The starting design is a 72-residue helical minibinder that rests against a sulfur relay protein of the TusE/DsrC/DsvC family, from Betaproteobacteria.

Target sequence: MSYTINGVEKEVDDYGYLLEPDFSEEAVQVIADACGITLTEQHRKVVDYLRTKFKEDGHTPNMRNLIKGLQEEGDLPEADSALLFDLFPDGGAAKQGCKVAGLPQPKGKGGY

Starting binder sequence: SKSKEELLRIFKYLFGEDLSYVKDYDEEFVREDKGLQAFIKYFMKVTGKSEEETHEMLKNDAKKVKDIMEAN

Modelled complex:
Amino acid sequence: MSYTINGVEKEVDDYGYLLEPDFSEEAVQVIADACGITLTEQHRKVVDYLRTKFKEDGHTPNMRNLIKGLQEEGDLPEADSALLFDLFPDGGAAKQGCKVAGLPQPKGKGGY
Amino acid sequence: SKSKEELLRIFKYLFGEDLSYVKDYDEEFVREDKGLQAFIKYFMKVTGKSEEETHEMLKNDAKKVKDIMEAN
Repeated sequence: MSYTINGVEKEVDDYGYLLEPDFSEEAVQVIADACGITLTEQHRKVVDYLRTKFKEDGHTPNMRNLIKGLQEEGDLPEADSALLFDLFPDGGAAKQGCKVAGLPQPKGKGGY
Repeated sequence: SKSKEELLRIFKYLFGEDLSYVKDYDEEFVREDKGLQAFIKYFMKVTGKSEEETHEMLKNDAKKVKDIMEAN
């Protein structure tokens, strides 16, 4: 399974996450389309925040810390679980948001 | 308005499938988050419990809250 991003085939895992991060804007659009998501400004703020946290920390926050971080740092003060569910309904923003952001699968279990 | 299934997914995203959040419970977050507010209102409707009873159950026995929601 793969996406074509900037004319290059990019490998994905069994759940649709890129095996290697791709921080391009085309990655976001291609993967959002594959997920059936119409990108809005709010989606992009979540994606940008997740990319920033991945670049800084090598991993991304869980859903609760994502909400708090978006409110405090990510320029989305209206963030709450209902909004993030509406934006990324298939696995939640902490998982589907990473997929759309062009990040590898987050390691939520055992790696707290 | 969200269905029971959607509210349960919101709950599970926040508390984890293993309910690990109860070990680092943030009562202010739980009271202020609009998705959890909707979950709590639904729980109150199906069980007849008060808002404060529901918060007490969430804090002390989140598994019971989850099991009751799944059954109703």

Every structure and binding outcome here is computed, not measured.

The binder's first helix gathers E6, R9, I10 and Y13 around target F85, while binder K2 forms a salt bridge with target D86. Binder F29, in the second helix, lies against target R64, I67 and K68, and binder D33 hydrogen-bonds to target S81. Each round modifies the incumbent, the best design so far.

## Round 1: D33R

Binder D33, in the loop before the third helix, touches target D80 and hydrogen-bonds to both the backbone and side chain of target S81. Per the model, D33R probably impairs recognition severely, and it is dropped. The variant cannot be placed reliably. Arginine is long and donates hydrogen bonds where aspartate accepts them, so it likely cannot hold S81 in the same way.

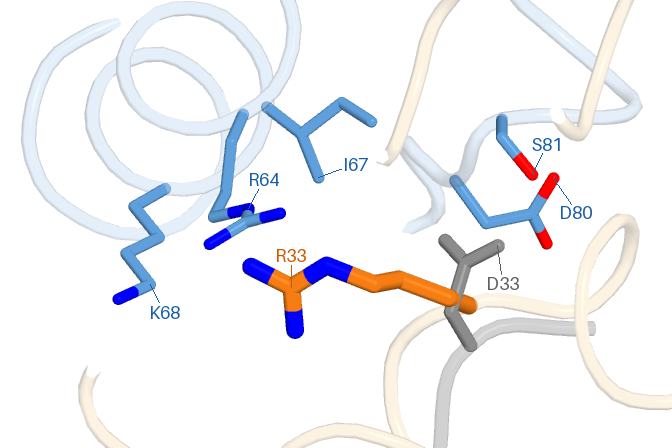
D33R laid onto the earlier pose, with the old side chain gray, the new one orange, and target R64, I67, K68, D80 and S81 blue. Each close-up shows one of several predicted models, with close polar atoms joined by dashes; the text goes by what most predictions agree on, which may be fewer bonds.

## Round 2: D33N

The same aspartate, partner to target S81, becomes a neutral amide of similar size. With D33N in place, predicted binding falls steeply, and the start remains the incumbent. No dependable pose emerges. Both replacements together suggest that S81 needs the carboxylate itself, a stronger acceptor than an amide.

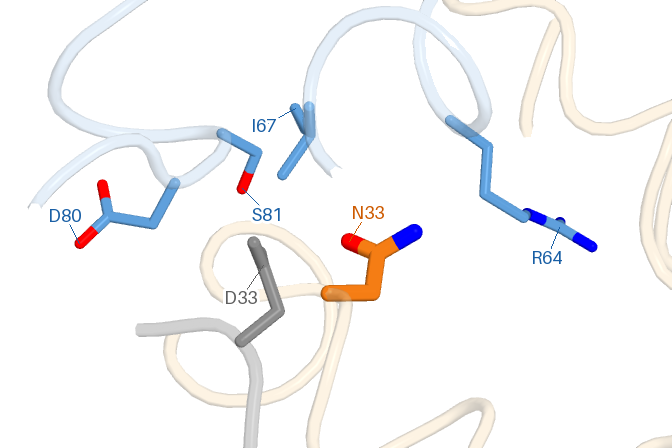
D33N laid onto the earlier pose, near target R64, I67, D80 and S81.

## Round 3: Y21W+F29I

Binder loop residue Y21 leans on target R64, and binder F29 covers target R64, I67 and K68. Predicted affinity for the Y21W+F29I variant goes down sharply, and it is set aside. Its placement is uncertain. Added bulk at 21 or the lost ring at 29 could be responsible.

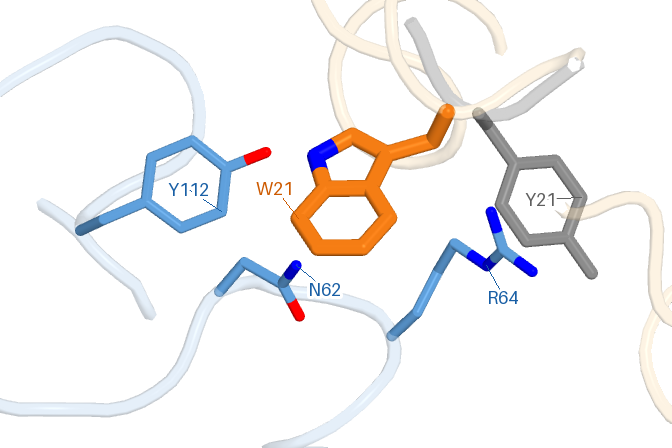
Y21W with target N62, R64 and Y112.

## Round 4: K2G+I10M

Binder K2 touches target A82 and F85 besides pairing with D86, and binder I10 also meets F85. The model indicates that K2G+I10M probably weakens recognition greatly, so neither replacement is kept. No clear binding mode remains. Glycine cannot supply the salt bridge, and flexible methionine may fit less snugly, but their effects cannot be separated.

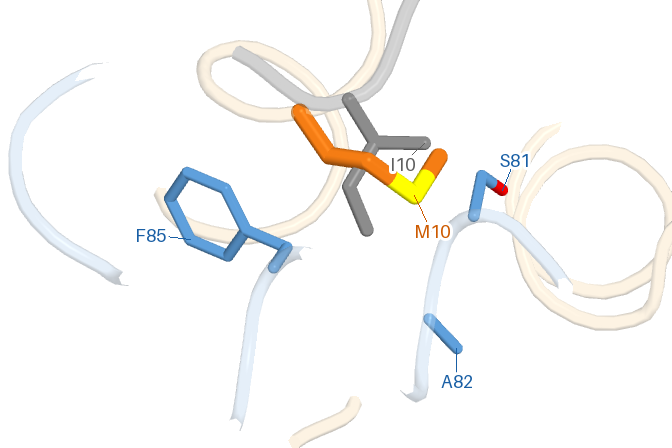
I10M with target S81, A82 and F85.

## Round 5: E6M+F15Q

In the binder's first helix, E6 rests on target F85, while F15 only grazes target R64. With E6M+F15Q in place, computed binding falls far below that of the start, which stays the incumbent. The modelled complex is too uncertain to implicate either replacement.

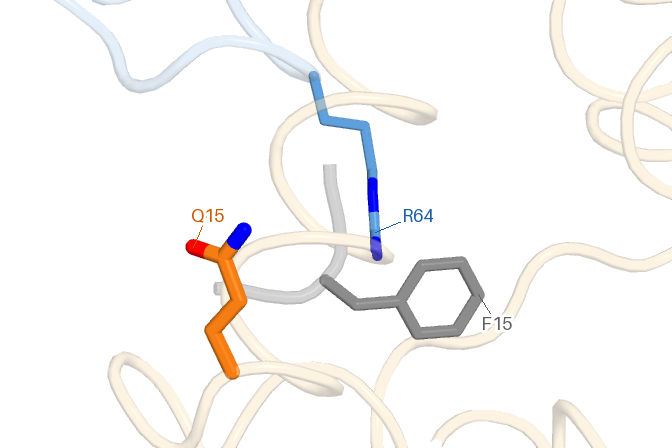
F15Q laid onto the earlier pose, beside target R64.

## Round 6: F15Q

Binder F15, marginally in contact with target R64, is now replaced alone. Predicted affinity for the F15Q variant goes up greatly, and it becomes the incumbent. Q15 has no lasting target contact, but binder R9 gains a hydrogen bond to the target P89 backbone and a salt bridge with D90, and binder I10 reaches target S81. The benefit seems indirect, perhaps through the seating of the helix. The comparison also points to E6M as the liability in round 5.

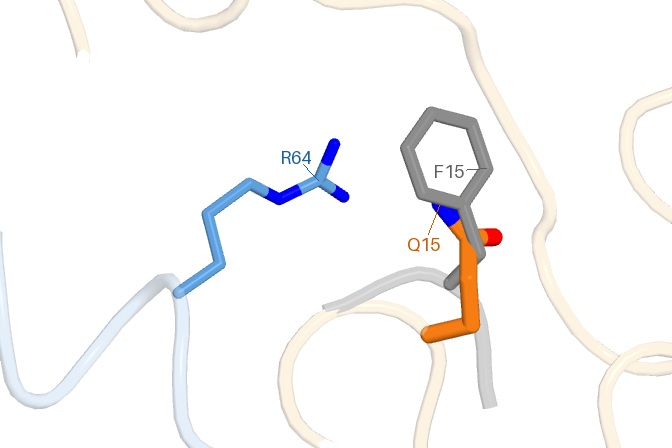
F15Q beside target R64.

## Round 7: R9F+I10T

Binder R9 now engages target F85, P89 and D90, and binder I10 lies against target S81 and F85. Per the model, R9F+I10T probably does great harm to recognition, and the incumbent stands. The variant has no trustworthy pose. Phenylalanine cannot make arginine's polar bonds, and threonine offers less nonpolar surface than isoleucine; either may matter.

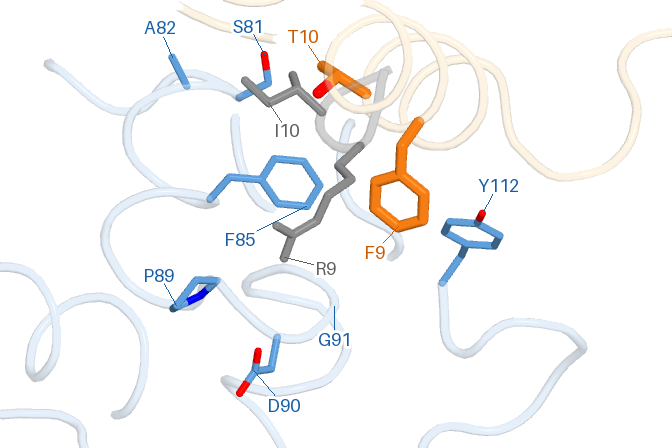
R9F+I10T with target residues including S81, F85, P89 and D90.

## Round 8: K2Y+L36M

Binder K2 spans target A82, F85 and D86, while L36, in the binder's third helix, brushes target S81. With K2Y+L36M in place, predicted binding rises, and both are carried forward. Y2 contacts the same target residues and hydrogen-bonds to D86 and the A82 backbone. M36 remains peripheral, and binder L14 eases away from target M63. The contacts suggest that tyrosine more than repays the lost salt bridge, although its effect is not isolated.

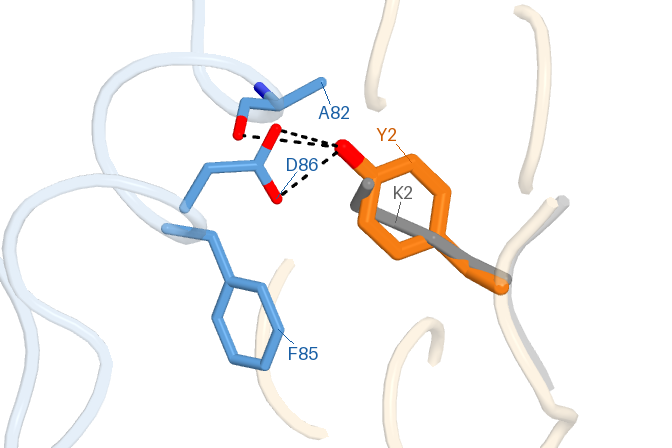
K2Y with target A82, F85 and D86.

## Round 9: Q15F+Y21F

Neither Q15 nor Y21 of the incumbent touches the target consistently. Predicted affinity for the Q15F+Y21F variant goes up, making it the incumbent. The restored F15 makes no persistent contact, whereas F21 settles against target K109, plausibly along its hydrocarbon stem. That contact may explain the gain, but the pair leaves open whether restoring F15 helps or costs here.

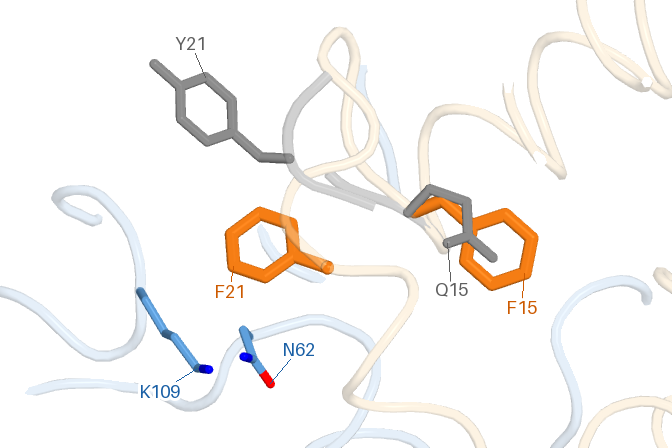
Q15F+Y21F, with the old binder laid onto the new pose, near target N62 and K109.

## Round 10: Y2N+F21W

Binder Y2 holds target A82, F85 and D86, and binder F21 meets target K109. According to the model, Y2N+F21W probably impairs recognition badly, and it is discarded. N2 loses hold of the target, and W21 lies against target R64 instead. Binder R9 loses its salt bridge with target D90, and binder Y13 its bond to target P89. New contacts, from binder Y13 to target M63 and binder D24 to target R64, apparently do not compensate.

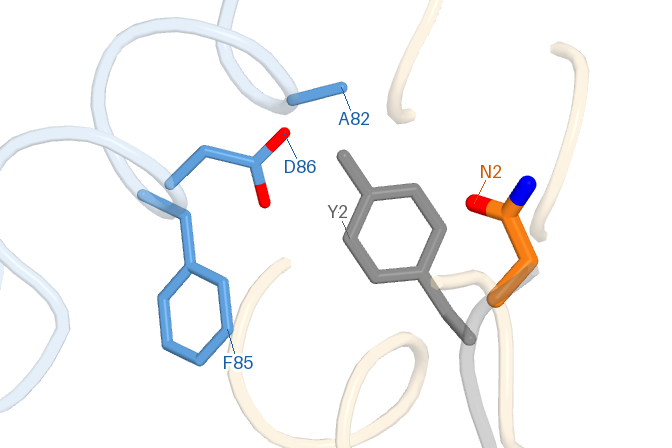
Y2N with target A82, F85 and D86.

## Round 11: G35I

Binder G35, early in the third helix, lightly touches target S81 and A82. With G35I in place, expected binding falls sharply, so glycine stays. The model finds no convincing arrangement. A branched side chain probably crowds the close approach to S81.

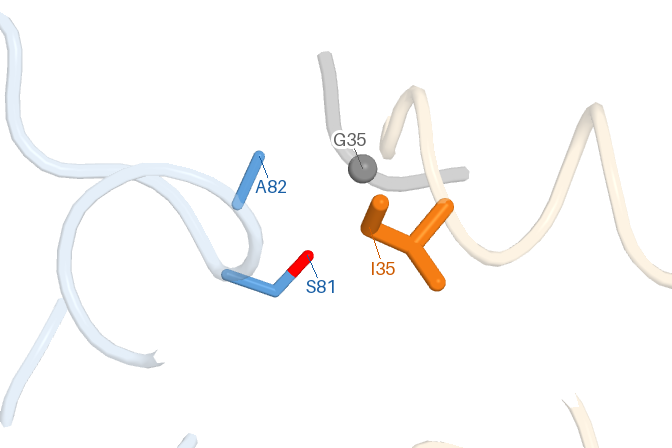
G35I with target S81 and A82.

## Round 12: L14V

Binder L14, in the first helix, now only skims target M63, I67 and S81. Predicted affinity for the L14V variant stays about the same, and the incumbent is retained. V14 still grazes M63 and S81, while binder Y13 gains contact with M63 and binder D26 pairs with target R64. So loose a contact seems to tolerate a smaller nonpolar residue.

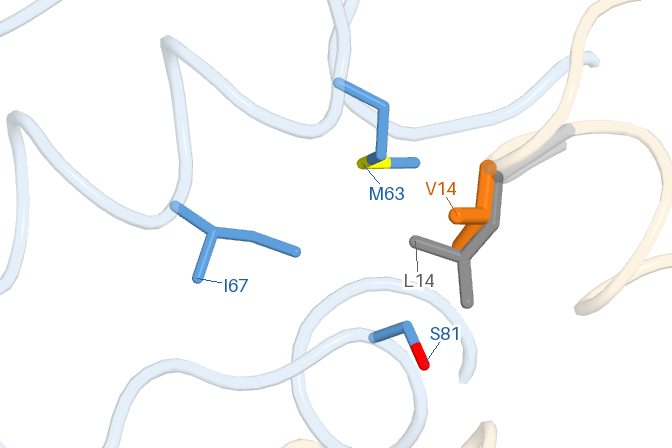
L14V with target M63, I67 and S81.

## Round 13: E6Y

Binder E6 shares target F85 with binder Y2. Per the model, E6Y probably erodes recognition severely, and it is not kept. Y6 touches F85 and hydrogen-bonds to target D86, and binder I10 reaches target A82. Yet Y2 loses its packing against A82 and F85 and its bond to D86, suggesting that the tyrosines compete for one patch.

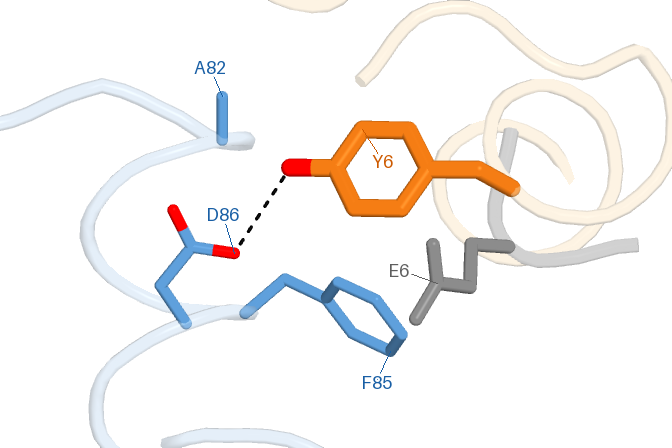
E6Y with target A82, F85 and D86.

## Round 14: E6L

The same glutamate beside target F85 becomes leucine. With E6L in place, modelled binding falls steeply, and E6 stays. L6 scarcely reaches F85, and although binder I10 gains target A82, binder Y2 loses F85 and D86. Since methionine, tyrosine and leucine all fare poorly, glutamate may help to position binder residue 2.

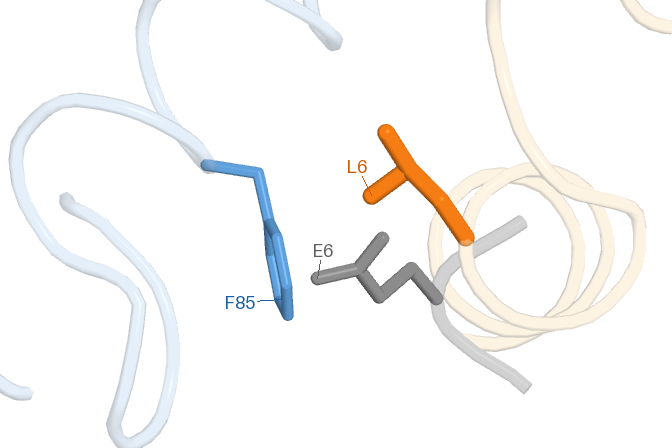
E6L with target F85.

## Round 15: Y13G+F21N

Binder Y13 lies across target F85, G91 and G92 and hydrogen-bonds to the P89 and G91 backbone; binder F21 rests on target K109. Predicted affinity for the Y13G+F21N variant goes down, and the incumbent holds. G13 makes only glancing contact with target M63 and G92, as does N21 with target N62 and K109. Binder D26 gains target R64, but the loss of one or both rings likely outweighs this.

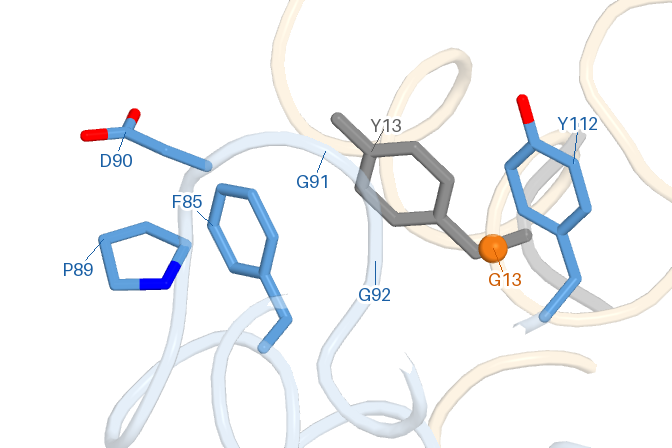
Y13G with target F85, P89, D90, G91, G92 and Y112.

## Round 16: Y13L+Y25E

Binder Y13, which links target F85 to the following loop, is replaced along with binder Y25, a loop residue just reaching target R64. The model suggests that Y13L+Y25E probably damages recognition heavily, and it is rejected. The binder adopts a different pose, with L13 only brushing R64 and E25 making no stable contact. Either lost tyrosine might underlie the shift.

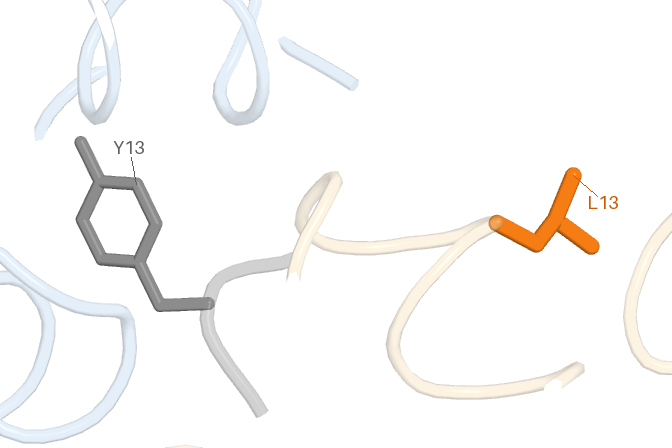
Y13L, with the old binder laid onto the new pose and no target residue near enough to draw.

## What the target asks of a binder

The best design is the round 9 incumbent, K2Y+Y21F+L36M relative to the start, which it far surpasses in predicted binding.

Final binder sequence: SYSKEELLRIFKYLFGEDLSFVKDYDEEFVREDKGMQAFIKYFMKVTGKSEEETHEMLKNDAKKVKDIMEAN

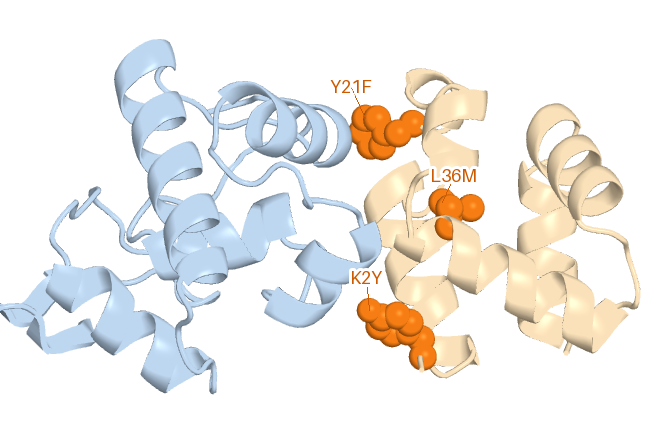
The final complex, with the target pale blue, the binder pale orange and side chains that differ from the start as orange spheres.

The predictions favor enclosing target F85 with binder Y2, E6, R9, I10 and Y13, several of which combine packing with polar bonds. Y2 bonds to target A82 and D86, R9 to target P89 and D90, and Y13 to the target backbone at P89 and G91. Beside target S81, they favor aspartate at binder position 33, despite nearby target D80, and glycine at 35. Binder F21 against target K109 and binder F29 against target R64 and I67 extend the interface. The preferences at 6, 33 and 35 rest on single replacements; the others are inferred from contacts and paired changes.

Binder position 14 accepts leucine or valine. The predictions disfavor removing the carboxylate at 33, adding bulk at 35, and placing hydrophobic or aromatic residues at 6, and both variants with tryptophan at 21 fare poorly. A new contact appears to be worth little when it displaces a neighbor that already fits.